# Editing a nanobody against a low molecular weight phosphatase family protein

Target, a low molecular weight phosphatase family protein: MKKKINVLFVCIANSCRSQMAEALFNELASNYAVDATAASAGTVPADDVNPSALKVLKELNIDHHSDPKILSDEMMSEADVIISMGCMASDFCPVTFIPKTQDWRINDPVSHPIEKFREVRDVIKEKVDILLQELSKSEK

Starting nanobody, numbered sequentially rather than by an antibody scheme: QLQLVESGGGLVQAGGSMRLSCAASGSSIFTNSGWHRQAPGKQRELVAAINDGITGYDDSVKGRFTISRDNTKNTVYLQMNSLKVEDTAVYYCARYSLYRPNEPYWGQGTQVTVSS

Here is the predicted structure of the unmutated complex.
């Protein structure tokens, strides 16, 4: 029986990049031969998901319903792969999580026009497709 | 065919220094590596990791051990300073795949013995 793969997307606020990544991952996962799901969290979470992030997801027919939440040790322990959206400080992570953490270094679209949110969404989607491709190959 | 070749272990007096090396043979380059250790009667534990320039250490070795990587030699190092008797263990090099990091490639292990 194949183990369900847990992916965790992290940014500071958990209001934009990591929320888009979670939404795109969970939407696209059914296109791949892998049992995988994503969650997201922030080191200093905002009160709400950024409305422009929700809007650009909805342009792809993705109705995302999630709230920003604080990154916990339990979430990090349960994750098989941890993806930082950028600028995650290493002193927030125990050494045991370094092997499973990647930094995608995604530009922050906050305080930019909606076109920047679309650009960032599309970069994240491309990386999510590659990630899902690789996860489906790793089922040995 | 990936093989990990560890070197640098042995006997050292407390307070001394030692450098472990882990070279990978074959065509694969790994950016995600770690050093684990297993003392007698204890579980294998991760003591240092390096992932694309991000380093991390277990609290028991922080400030004394330094992990580093030389990409031109496909080699990962563990510099161990201010060694204590409790650092005595078999040290294992690990290389982690990007998407299956809980299934690392292991070296054979090298004994580090710190005498008082």
């Amino acid at each position: 029986m194949k183990k369900k793969i847990n992916v965790l997307f992290v940014c500071i606020a958990n209001s934009c990049r990591s929320q888009m990544a979670e939404a795109l991952f969970n939407e696209l996962a059914s296109n791949y031969a892998v049992d995988a799901t994503a969650a997201s969290a922030g080191t200093v979470p905002a009160d709400d998901v950024n409305p422009s992030a929700l809007k650009v997801l909805k342009e792809l027919n993705i109705d995302h319903h999630s709230d920003p939440k604080i990154l916990s040790d339990e979430m990090m322990s349960e994750a098989d792969v941890i993806i930082s959206m950028g600028c995650m400080a290493s002193d927030f992570c125990p050494v045991t999580f370094i092997p499973k953490t990647q930094d995608w270094r995604i530009n922050d679209p906050v305080s930019h026009p909606i076109e920047k949110f679309r650009e960032v969404r599309d970069v994240i989607k491309e990386k999510v497709d590659i990630l899902l491709q690789e996860l489906s190959k790793s089922e040995k | 065919q990936l093989q990990l070749v560890e070197s640098g272990g042995g006997l050292v007096q407390a307070g001394g220094s030692m450098r472990l090396s882990c070279a990978a043979s074959g065509s694969s380059i790994f950016t995600n590596s770690g050093w684990h250790r297993q003392a007698p009667g204890k579980q294998r534990e991760l003591v240092a990791a390096i992932n694309d320039g991000i380093t991390g250490y277990d609290d028991s070795v922080k400030g004394r051990f330094t992990i580093s990587r030389d990409n031109t030699k496909n080699t990962v190092y563990l510099q161990m300073n201010s060694l204590k008797v409790e650092d005595t263990a078999v040290y294992y090099c690990a290389r982690y795949s990007l998407y299956r990091p809980n299934e690392p490639y292991w070296g054979q292990g090298t004994q580090v013995t710190v005498s008082s």

All structures and outcomes here are a model's predictions, plausible but not verified by measurement.

## Round 1: S97G

What happens when the binder's CDR3 takes the edit S97G?

Prediction: Binding is essentially unchanged, so the starting design remains the incumbent, the best design so far. Neither serine nor glycine makes a lasting contact with the target, which suggests that the small hydroxyl side chain contributes little.

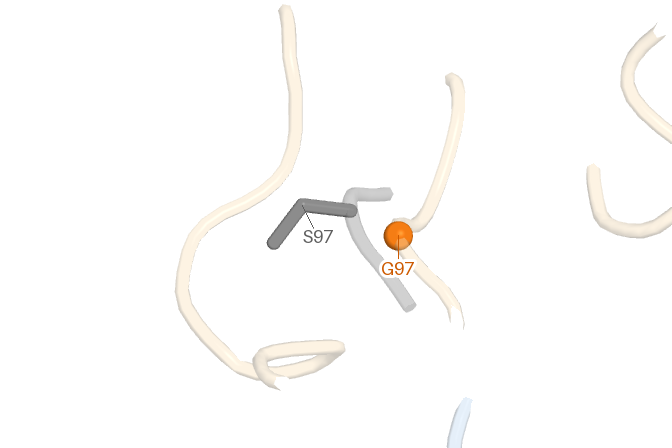
S97G, with no target residue near enough to draw; close-ups show the old side chain in gray, the new one in orange and target residues in blue. Dashes in these pictures mark polar contacts in a single prediction; the discussion ignores those that don't recur across predictions.

## Round 2: Y96W

How does the binder respond to a larger aromatic ring in CDR3, Y96W?

Prediction: The variant is expected to bind more weakly, and Y96 stays. Both rings rest against target P99, a common pairing of aromatic and proline. With tryptophan, however, binder A49 loses contact with target P99, and binder Y99 with target L131. The larger ring may keep its own partner by shifting the rest of the binder.

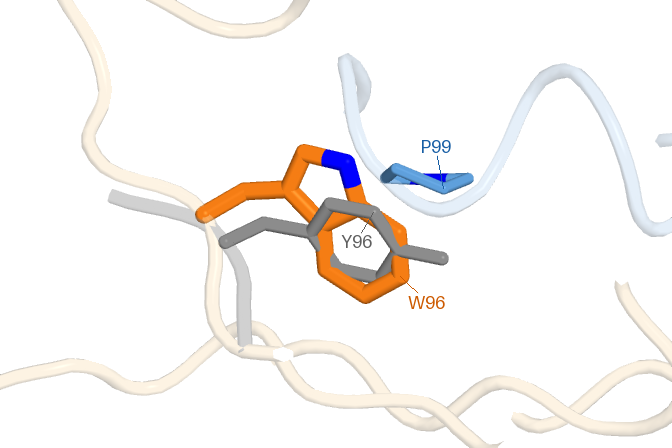
Y96W beside target P99.

## Round 3: G56I

What does a branched hydrophobic side chain in CDR2, G56I, do to the complex?

Prediction: The edit is predicted to destabilize the complex severely and is dropped. Binder G56 only grazes target V95 and I98. Those nonpolar neighbours might seem to suit isoleucine, but the variant cannot be placed reliably on the target. There may be too little room, or the backbone may need a shape that glycine adopts more easily.

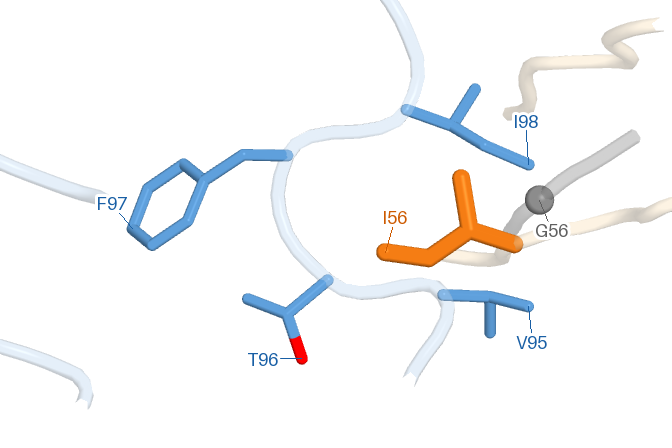
G56I with target V95, T96, F97 and I98.

## Round 4: A49L and D52G

What follows from making A49L and D52G together in CDR2?

Prediction: Modelled binding is greatly reduced, and neither edit is kept. In the incumbent, binder A49 sits against target I98 and P99, while binder D52 forms a salt bridge with target R105. The variant has no dependable bound arrangement. Leucine could crowd a site that fits a methyl group, and glycine removes the charge, but this round cannot separate the two effects.

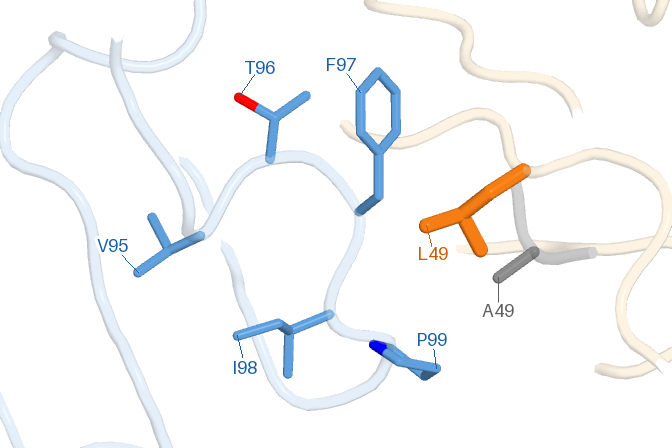
A49L alongside the target stretch from V95 to P99.

## Round 5: Y99G

What is the effect of removing a CDR3 aromatic side chain through Y99G?

Prediction: The variant is predicted to bind more tightly and becomes the incumbent. Binder Y99 lies against L131 and E134 on a target helix, whereas G99 only brushes target I5, D80, V81 and L135. Around it, the interface rearranges. Binder L98 leaves target Q102 for V81 and L131, binder N51 gains packing against target I98, and the salt bridge from binder D52 to target R105 is lost.

Removing the ring plausibly lets the neighbouring leucine settle on a hydrophobic patch that suits it better than glutamine does. A side chain can make contacts and still stand in the way of better ones.

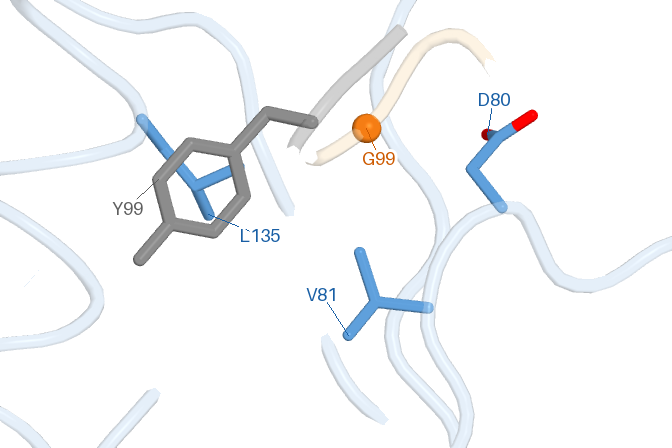
Y99G near target D80, V81 and L135, with the old binder laid onto the new pose.

## Round 6: N51R and I54G

With G99 in place, how do the CDR2 edits N51R and I54G fare?

Prediction: Computed binding is improved, and both edits are carried forward. Binder N51 hydrogen-bonds to the backbone of target I98, P99 and T101 and touches I98; R51 instead packs against target I98 and T101. Binder I54 contacts target S90, I98 and Q102, while G54 has no steady partner.

Elsewhere, binder N32 gains hydrogen bonds to the backbone of target I98 and T101, binder D52 regains its salt bridge with target R105, and binder A49 loses target P99. N32 appears to take over the backbone bonding while arginine's long side chain supplies packing. Neither edit can be credited alone.

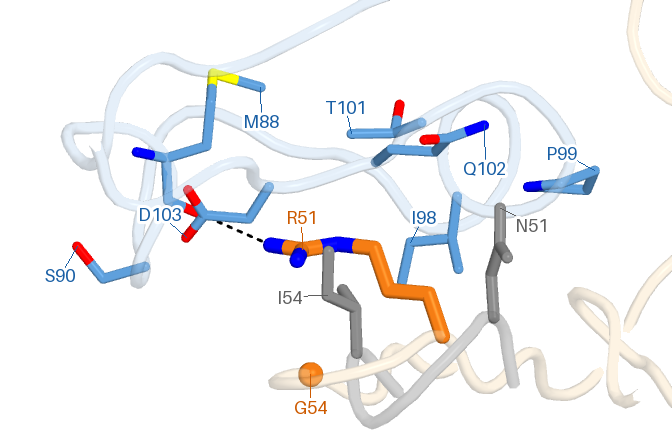
N51R and I54G among target residues including S90, I98, P99, T101 and Q102.

## Round 7: Y96L and G99D

What happens when CDR3 receives both Y96L and G99D?

Prediction: The pair is predicted to destabilize the complex strongly, so the incumbent stands. Binder Y96 rests on target P99, and binder G99 lightly touches target D80, V81 and L135. No trustworthy pose emerges for the variant. Leucine lacks a flat face for the proline, and aspartate would bring negative charge near an acidic residue and two hydrophobic ones. Either edit, or both, could be responsible.

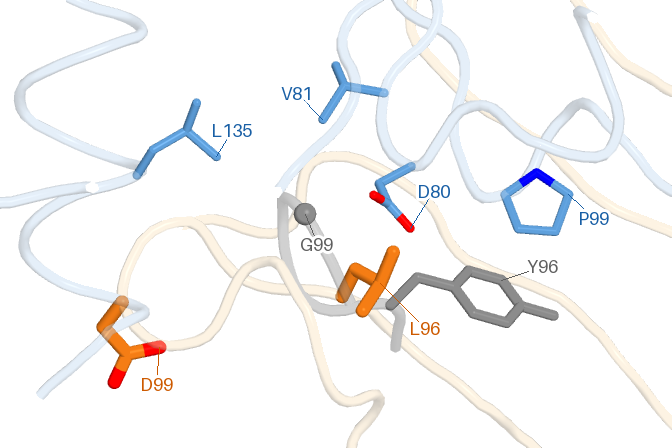
Y96L and G99D with target D80, V81, P99 and L135, the variant laid onto the earlier design's pose.

## Round 8: N32Y and G53D

How does the complex respond to N32Y in CDR1 combined with G53D in CDR2?

Prediction: Far weaker binding is expected, and both edits are discarded. Binder N32 hydrogen-bonds to the backbone of target I98, P99 and T101 and packs against P99, while binder G53 just reaches target R105. Aspartate could in principle pair with that arginine, but the variant's placement is too uncertain to tell. Tyrosine probably cannot reproduce the compact amide's bonds, though this pair does not isolate that cost.

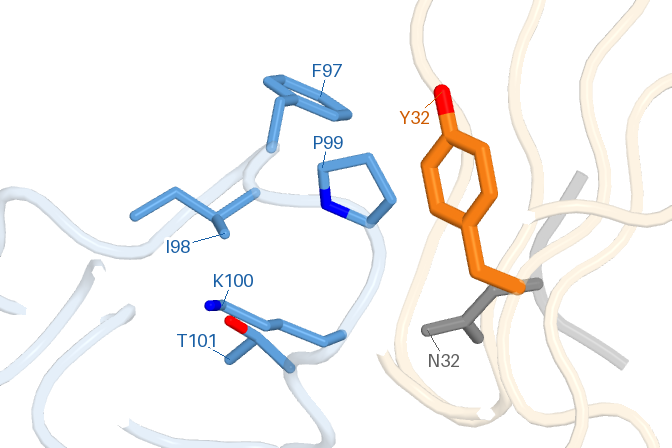
N32Y beside target residues F97 through T101.

## Round 9: N32S

What about a smaller polar residue at that CDR1 position, N32S?

Prediction: Modelled binding is reduced, and N32 is retained. Serine keeps the hydrogen bond to the backbone of target P99, but loses the packing there and the bonds to target I98 and T101. The salt bridge between binder D52 and target R105 also disappears. A short hydroxyl seems unable to span as much backbone as asparagine's amide, which has separate donor and acceptor groups.

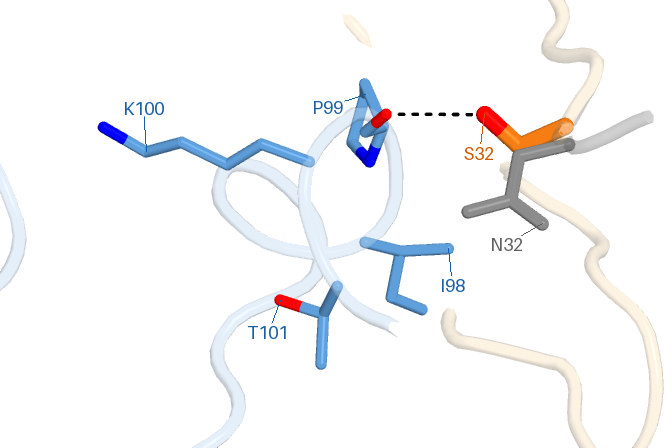
N32S with target I98, P99, K100 and T101.

## Round 10: A49I

What does the single CDR2 edit A49I do?

Prediction: It sharply reduces predicted binding and is not kept. The methyl group of binder A49 nestles against target I98, and with isoleucine the model finds no convincing way to seat the binder. The likely cause is lack of room. That also fits round 4, where leucine occupies this position alongside another edit.

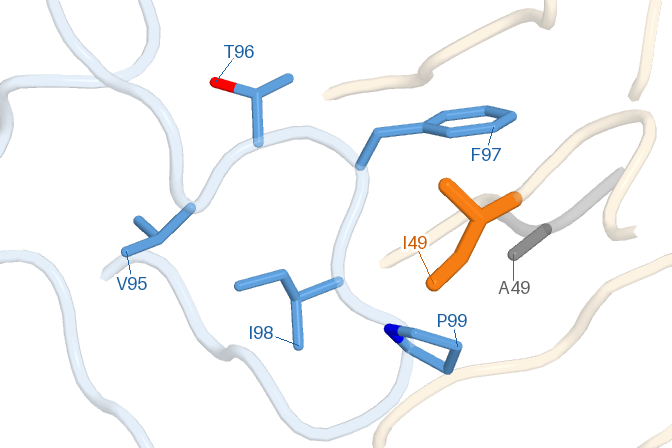
A49I facing target V95, T96, F97, I98 and P99.

## Round 11: S97I

How does the binder fare with a hydrophobic residue introduced into CDR3 by S97I?

Prediction: The edit is predicted to stabilize the complex, giving a new incumbent. Binder S97 has no persistent target contact, and I97 only skims target S138, so the contacts do not explain the gain. Since glycine makes little difference here in round 1, simply losing the hydroxyl is an unlikely reason. The branched side chain might instead help hold the loop in shape.

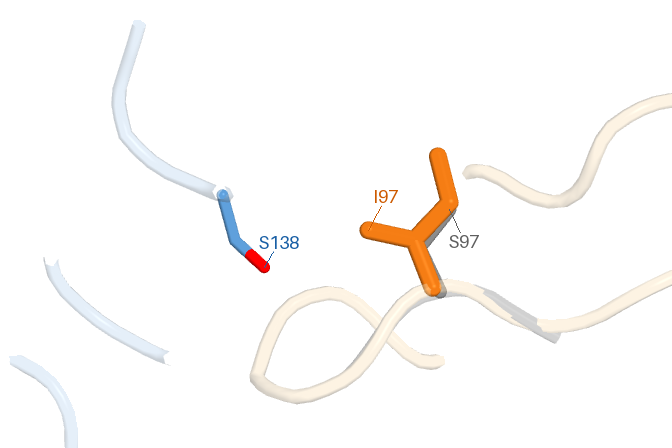
S97I near target S138.

## Round 12: N32Y

What results from making N32Y alone in the incumbent, which now carries I97?

Prediction: The variant is predicted to bind far more weakly and is set aside. It has no reliable pose, whereas binder N32 grips the backbone of target I98, P99 and T101. Tyrosine is thus damaging without G53D and could account for round 8. Taken with N32S, this suggests that the site depends on both the size and the hydrogen-bonding pattern of asparagine.

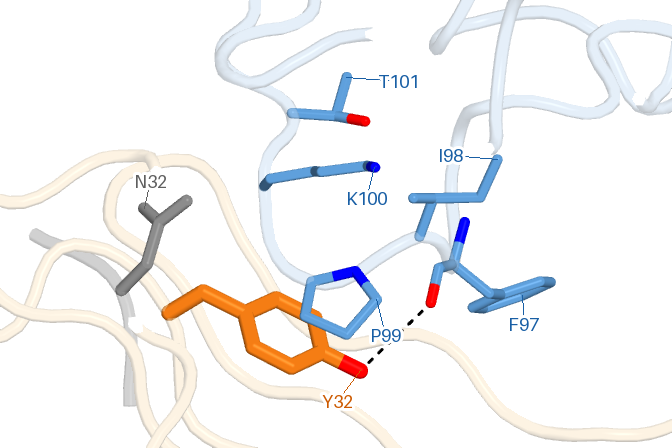
N32Y with target F97, I98, P99, K100 and T101.

## Round 13: Y96W

How does Y96W behave now that CDR2 and CDR3 have changed around it?

Prediction: Computed binding is greatly reduced, and tyrosine stays. Tryptophan still meets target P99, but binder L98 loses its contact with target E134. As in round 2, the local contact survives while packing on the target helix suffers, hinting that the larger ring displaces the loop. The visible change is small for so large an effect.

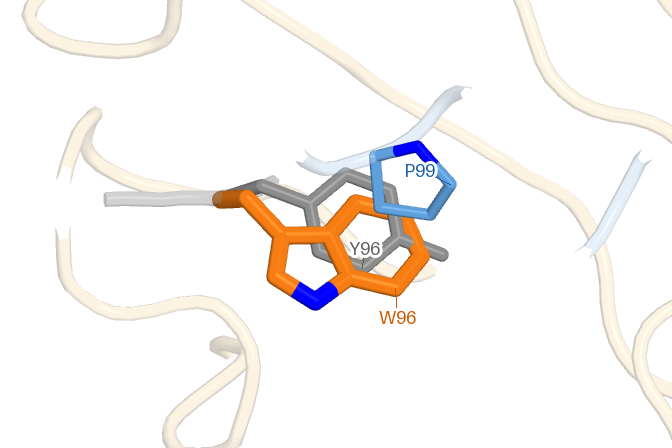
Y96W next to target P99.

## Round 14: G53Y and I97N

What comes of pairing G53Y in CDR2 with I97N in CDR3?

Prediction: Together they are predicted to destabilize the complex greatly, and the incumbent holds. Where binder G53 only grazes target R105, Y53 packs against target D103 and R105 and hydrogen-bonds through its backbone to D103. Binder R51 also gains a salt bridge with target D103. Against this, binder N97 lacks isoleucine's light touch on target S138, and binder P101 loses target D80.

Added contacts evidently need not mean tighter predicted binding. Giving up the isoleucine favored in round 11 may contribute, but the tyrosine could carry its own cost.

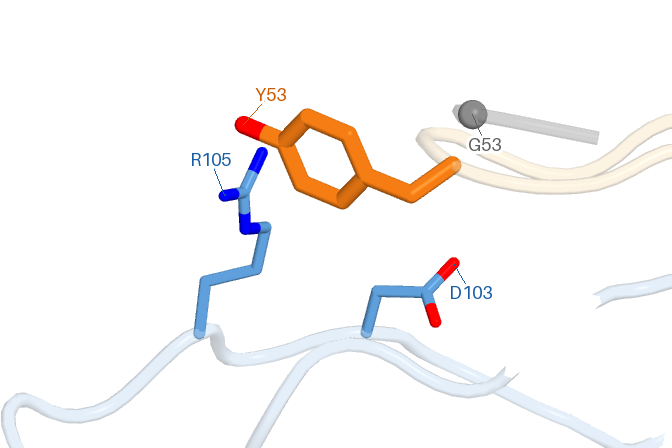
G53Y with target D103 and R105.

## Round 15: Y96W and L98I

What is the outcome of combining Y96W with L98I in CDR3?

Prediction: Much weaker binding is expected, and neither edit is adopted. Binder W96 keeps the contact with target P99. Like leucine, the binder's new I98 lies against target V81, L131, E134 and L135; it adds target Q102 but loses the hydrogen bond from its own backbone to target S138. Y96W alone is already very costly in round 13, so the effect of L98I remains uncertain.

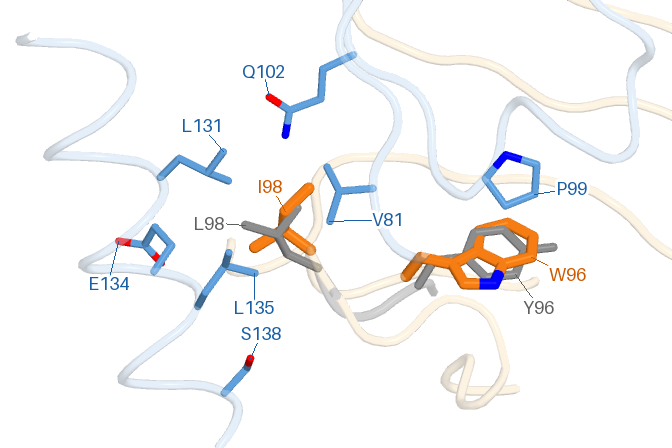
L98I and Y96W amid target V81, P99, Q102, L131, E134, L135 and S138.

## The resulting design and what the target favors

The best design overall is the incumbent from round 11, carrying N51R, I54G, S97I and Y99G. It is predicted to bind far more tightly than the starting nanobody, with a confidently modelled interface.

Final sequence: QLQLVESGGGLVQAGGSMRLSCAASGSSIFTNSGWHRQAPGKQRELVAAIRDGGTGYDDSVKGRFTISRDNTKNTVYLQMNSLKVEDTAVYYCARYILGRPNEPYWGQGTQVTVSS

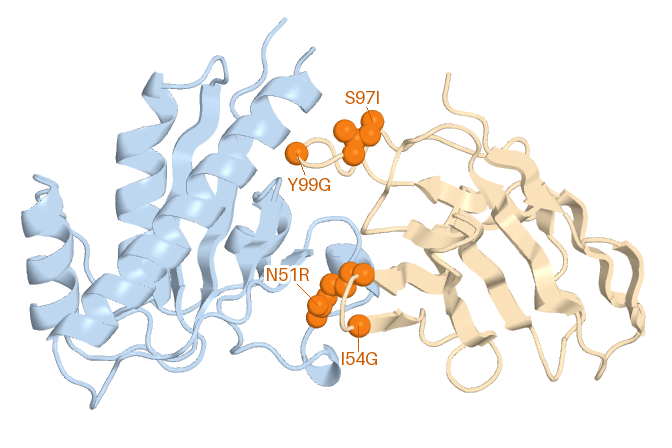
The whole final complex, with the target in pale blue, the binder in pale orange and side chains that differ from the start as orange spheres.

The predictions favor a binder that engages two areas of the target. The first, from target V95 to T101, offers backbone groups and nonpolar side chains. A compact amide at binder N32 bonds to that backbone, and the single aromatic ring of binder Y96 meets target P99. The binder's hydrophobic framework residue L46 covers target V95 and P99, its small A49 fits against target I98, and its long R51, introduced together with G54, lies along target I98 and T101.

The second area comprises target V81 and the helix bearing L131, E134, L135 and S138. Here the predictions favor binder L98 for hydrophobic packing and a backbone hydrogen bond, flanked by isoleucine at 97 and glycine at 99, although both hardly touch the target. Nearby, binder P101 rests against target D80 and K100.

The predictions argue against extra bulk at binder positions 49 and 56, tryptophan at 96, and either tyrosine or serine at 32. D52G, G53D, G53Y, Y96L, I97N, L98I and G99D appear only in unfavorable pairs, so they call for caution, but their individual effects are unknown.